The target is the bacterial ribosomal silencing factor RsfS.

Target sequence: MLRDLSIAALDEHKAIDIQSIDVRQQTDITDYLIIASGNSDRQLRALADAVIDKVRGEGVRPLGKEGASGSDWMLVDLGDVVVHLMRPETRDFYQIERLWGELPKVRSQGNEG

Starting minibinder: MSEAMRKIAEKLASLPPVERLVYLAIYLSMMHAGRSDEEVLEAFESGSYEEILELLRERAREILEEGADDPTPLERWLVRKLAKIILR

All structures and effects here are computed rather than measured, by comparing how a model rates each predicted interface.

The binder mutant Ala13→Ile + His32→Trp is predicted to weaken binding. In the starting design, which remains the parent, Ala13 rests against target Leu103 and Pro104, and His32 grazes target Tyr94. Larger side chains may crowd these spots, but the model cannot place the mutant reliably.

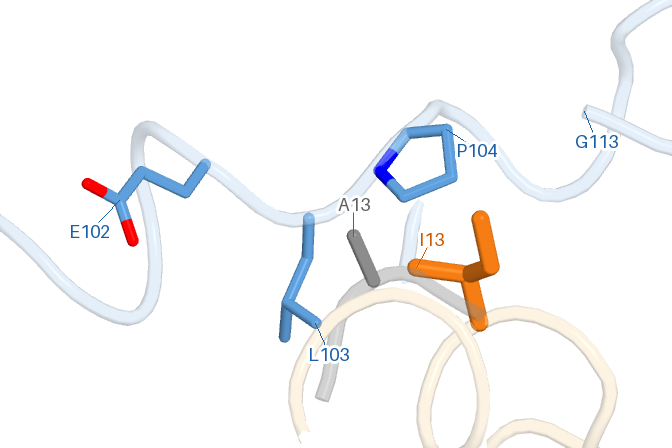
Ala13→Ile near target Glu102, Leu103 and Pro104, with the old side chain gray, the new one orange and target residues blue. Here and below, any dashes link polar atoms that lie close in one sampled model; the text goes by what most predictions agree on, which may be fewer bonds.

With Met31→Ser + Leu74→Glu, computed binding goes down. The parent's Met31 covers target Phe93 and Tyr94, while its Leu74 sits among target Trp73, Leu75, His84 and Ile96. No dependable complex emerges, though burying a charge in that largely nonpolar pocket is a plausible cost.

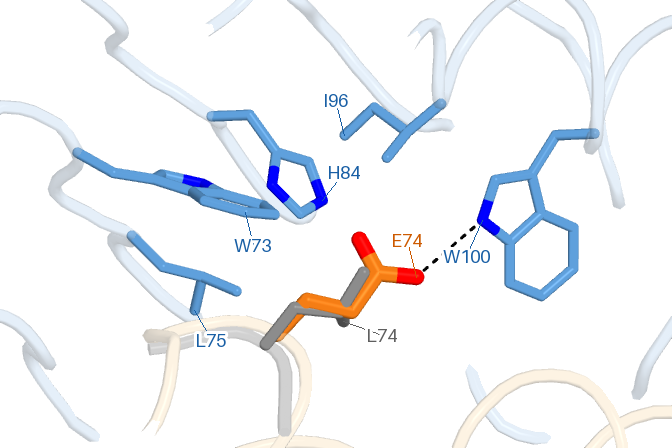
Leu74→Glu among target Trp73, Leu75, His84 and Ile96.

Leu12→Met + Arg20→Ala leaves predicted binding about the same, and the parent stays. Met12 only brushes target Leu99, which leucine packed against. Ala20 gives up a hydrogen bond to the target's Gln26 backbone and most contact with its Leu103 and Pro104, suggesting that these interactions contribute little here.

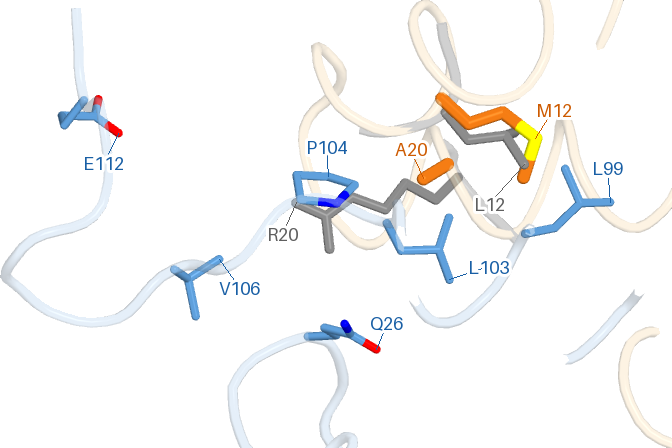
Leu12→Met and Arg20→Ala with target Gln26, Leu99, Leu103 and Pro104.

Val18→Arg + Trp77→Tyr brings a large predicted gain and becomes the parent. Like tryptophan, Tyr77 lies against target Ile29, Leu75, Asp77 and Val82, but it hydrogen-bonds to the Ile29 backbone instead of Asp77. Binder Arg80 gains a salt bridge to target Asp77. Position 18 has no stable contact before or after, so tyrosine seems the likelier cause, although neither replacement is tested alone.

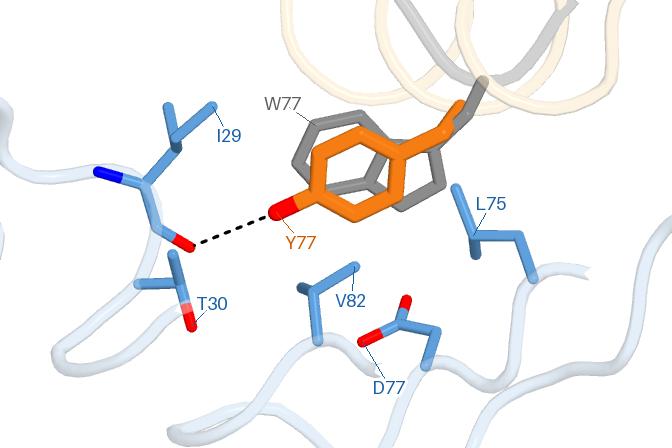
Trp77→Tyr beside target Ile29, Leu75, Asp77 and Val82.

Met31→Ser + Ala83→Leu is less likely to bind, by the model. Ser31 still meets target Tyr94 but no longer reaches Phe93, and binder Tyr27 loses its hydrogen bond to the Tyr94 backbone. Position 83 stays off the interface, so reduced coverage of the aromatic pair may explain the loss.

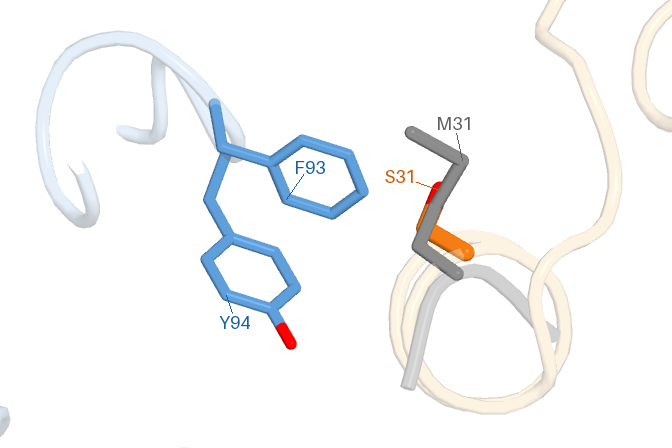
Met31→Ser next to target Phe93 and Tyr94.

Met5→Phe + Ala13→Arg is predicted to strengthen binding and is carried forward. Where Met5 only skimmed the target, the broad Phe5 ring packs against its Gln95, Arg98 and Leu99. Position 13 trades target Pro104 for Gly101, Glu102 and Leu103. Either replacement could help by seating the first helix more fully.

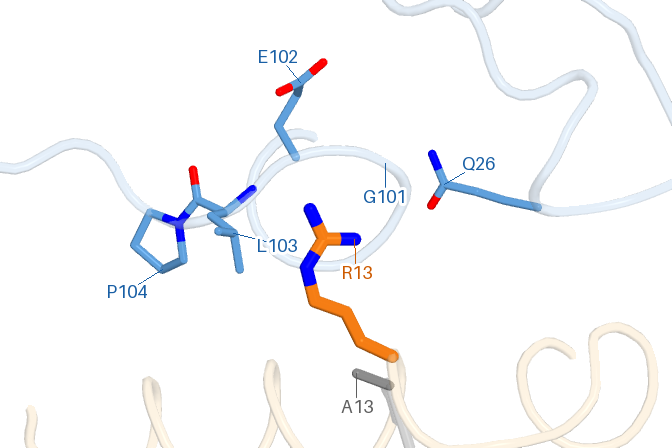
Ala13→Arg with target Gly101, Glu102, Leu103 and Pro104.

For Phe5→Glu + Tyr77→Arg, computed binding drops steeply. Charges replace the rings that met target Leu99 on one side and Ile29, Leu75 and Val82 on the other. Lost hydrophobic packing is a reasonable guess, but the mutant's placement is too uncertain to show new contacts.

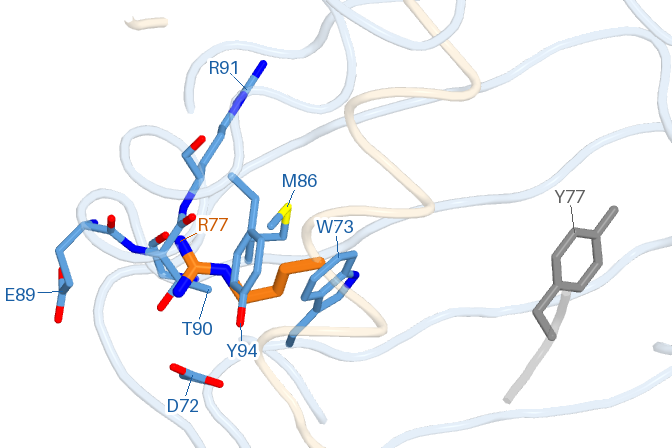
Tyr77→Arg, overlaid on the parent's pose, with target residues including Trp73, Met86, Arg87 and Tyr94.

Phe5→Met + Leu21→Lys is expected to be a much weaker binder. Met5 makes only glancing contacts. Lys21 keeps target Ile29 and forms a salt bridge with Asp28, but leaves Trp100, while binder Tyr27 and Leu28 lose interactions with target Tyr94. The new charge pair apparently cannot repay these losses.

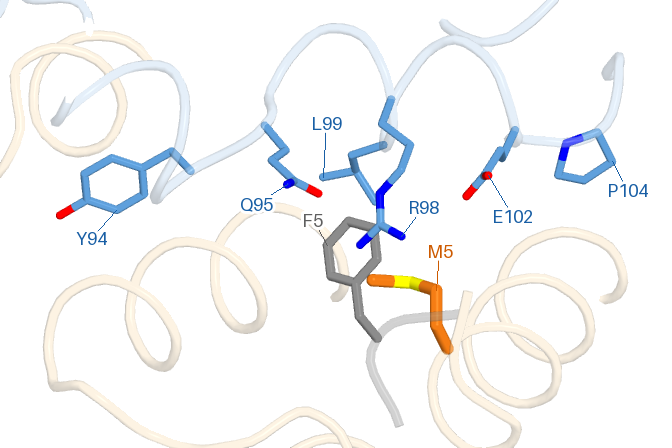
Phe5→Met near target Gln95, Arg98, Leu99 and Glu102.

Phe5→Asp + Ser29→Ala gives a large predicted loss. The short, charged Asp5 scarcely reaches target Arg98, and binder Leu74 slips away from target Leu75 and His84. Neither residue at position 29 makes lasting target contact, which points toward the missing ring.

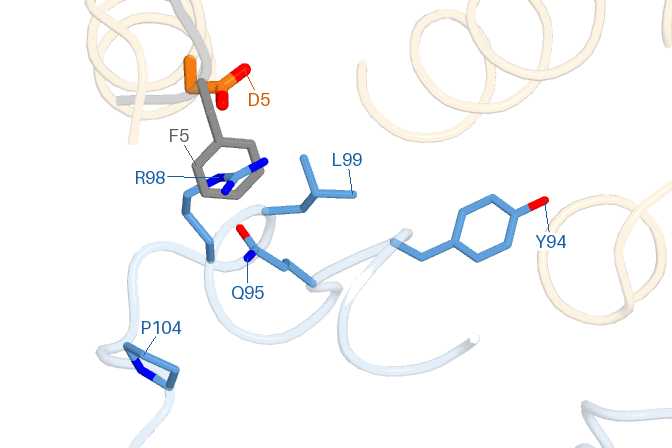
Phe5→Asp beside target Gln95, Arg98 and Leu99.

Phe5→Asp + Arg80→Lys is predicted to weaken binding greatly. This time Asp5 forms a salt bridge with target Arg98, yet still lacks the ring's contacts with Gln95 and Leu99. Lys80 pairs with target Glu66 alone, whereas arginine also reached Asp77. Again, charge pairing seems a poor substitute for packing.

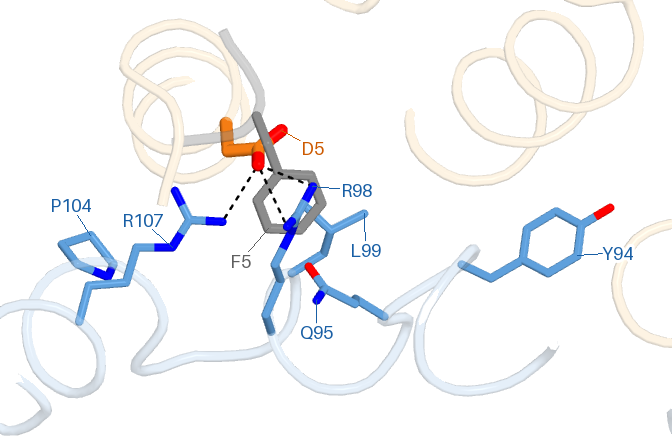
Phe5→Asp with target Gln95, Arg98, Leu99 and Arg107.

With Thr72→Pro + Ile85→Glu, computed binding goes up, and this mutant becomes the parent. Pro72 touches target Trp73 and Tyr94 as threonine did, position 85 remains off the interface, and binder Arg76 gains a salt bridge to target Glu66. Proline may stiffen the loop leading into the last helix, but the replaced residues' own contacts do not explain the gain.

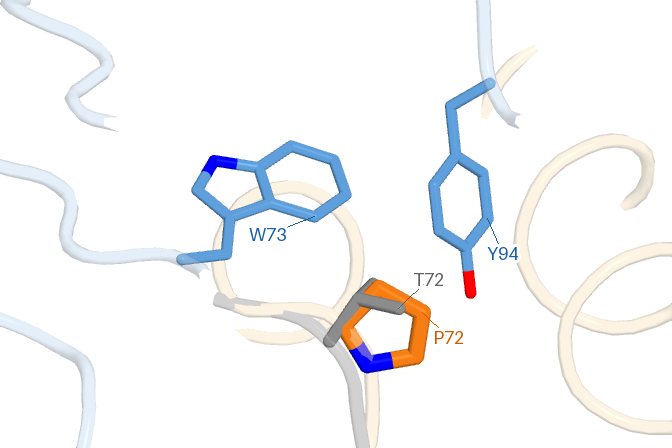
Thr72→Pro against target Trp73 and Tyr94.

Phe5→Gln + Leu24→Ile is expected to be a weaker binder. Ile24 keeps target Trp100 and adds Leu99, but Gln5 loses Leu99 and only grazes target Gln95 and Arg98. The extra packing at position 24 probably falls short of what the ring supplied.

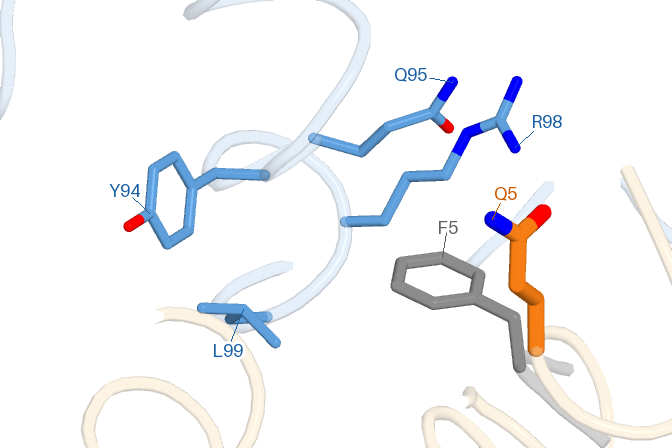
Phe5→Gln near target Gln95, Arg98 and Leu99.

Phe5→Ser + Arg80→Phe is far less likely to bind, by the model. Little Ser5 retains just a faint contact with target Gln95, and Phe80 loses the salt bridge to target Glu66 without finding another partner. Both losses could matter.

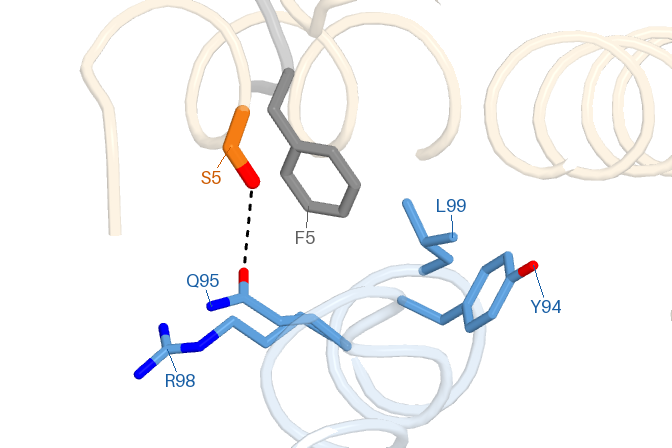
Phe5→Ser with target Gln95, Arg98 and Leu99.

Met31→Trp + Arg80→Asn sends computed binding sharply down. Trp31 still covers target Phe93 and Tyr94, but its bulk may disturb binder Tyr27 and Leu28, which both lose interactions with Tyr94. The shorter, neutral Asn80 hardly reaches target Glu66, and their salt bridge is gone.

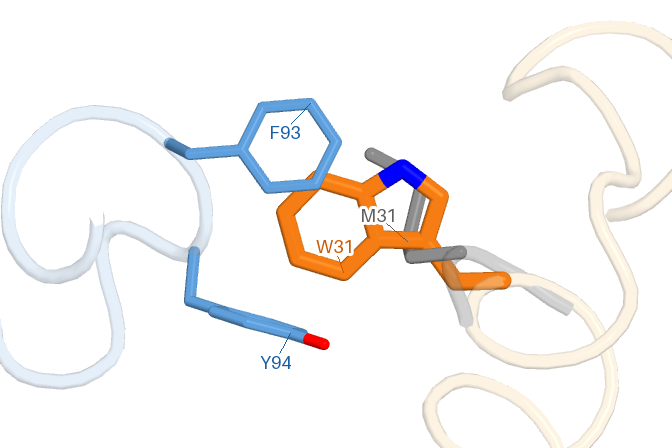
Met31→Trp beside target Phe93 and Tyr94.

Leu12→Phe + Leu74→Val produces a large predicted loss. Phe12 adds target Trp100 to its Leu99 contact, but Val74 falls short of target Ile96. Binder Arg76 also loses its salt bridge and Tyr77 its hydrogen bond, suggesting that the last helix sits less well.

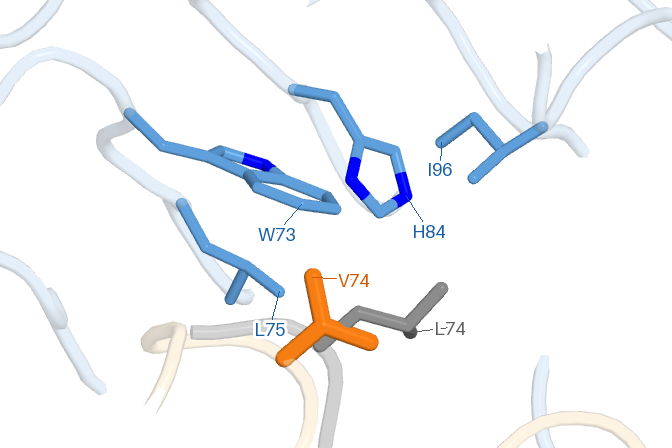
Leu74→Val among target Trp73, Leu75, His84 and Ile96.

Met31→Phe + Pro73→Tyr is expected to bind much more weakly. In the parent, Met31 lies on target Phe93 and Tyr94, and Pro73 starts the last helix against target Glu66 and Trp73. Bulky rings may fit poorly here, but there is no trustworthy pose to check.

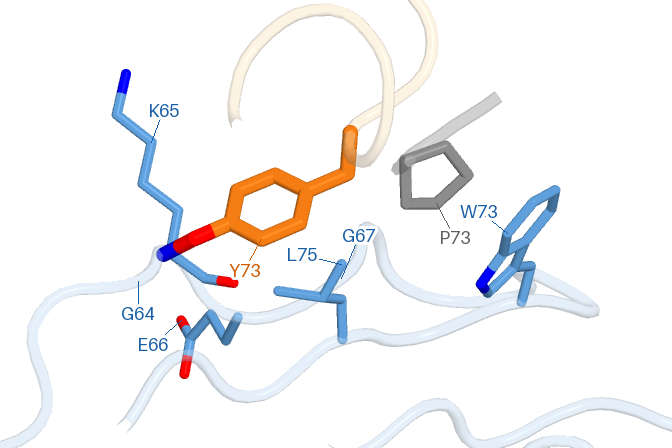
Pro73→Tyr near target Glu66, Gly67 and Trp73.

The best design overall carries Met5→Phe + Ala13→Arg + Val18→Arg + Thr72→Pro + Trp77→Tyr + Ile85→Glu. Its interface is modelled with confidence, and it is predicted to bind far more strongly than the starting design.

Final sequence: MSEAFRKIAEKLRSLPPRERLVYLAIYLSMMHAGRSDEEVLEAFESGSYEEILELLRERAREILEEGADDPPPLERYLVRKLAKEILR

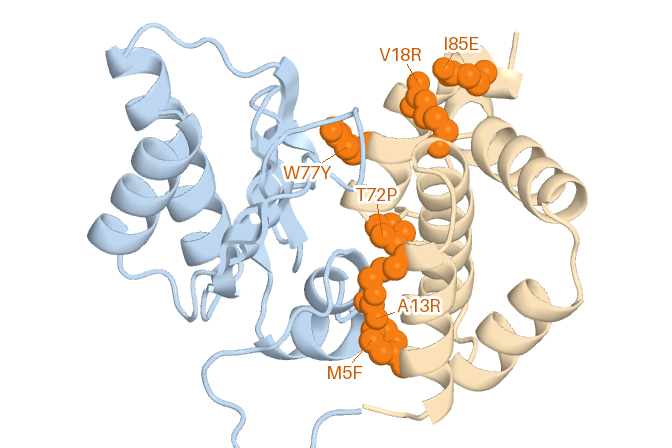
The final complex, with the target pale blue, the binder pale orange and side chains that differ from the start as orange spheres.

Against RsfS, the predictions favor closely fitted hydrophobic packing bordered by polar contacts. Binder position 5 does best with phenylalanine against target Gln95, Arg98 and Leu99. Position 74 suits leucine, long enough to reach target Ile96, and position 77 suits tyrosine, which both packs and hydrogen-bonds to the target's Ile29 backbone. Flexible binder Met31 covers target Phe93 and Tyr94, supported by binder Tyr27 and Leu28, while prolines at 72 and 73 rest on target Trp73. Basic side chains meet the acidic residues: in the final model, binder Arg76 and Arg80 pair with target Glu66, binder Lys81 with target Asp77, and binder Arg18 with target Asp28.

The predictions disfavor charges at binder positions 5, 21, 74 and 77, small or polar residues at 5 and 31, bulky rings at 31 and 73, a shorter side chain at 74, and loss of Arg80. Because the replacements all come in pairs, each of these single-position preferences is an inference.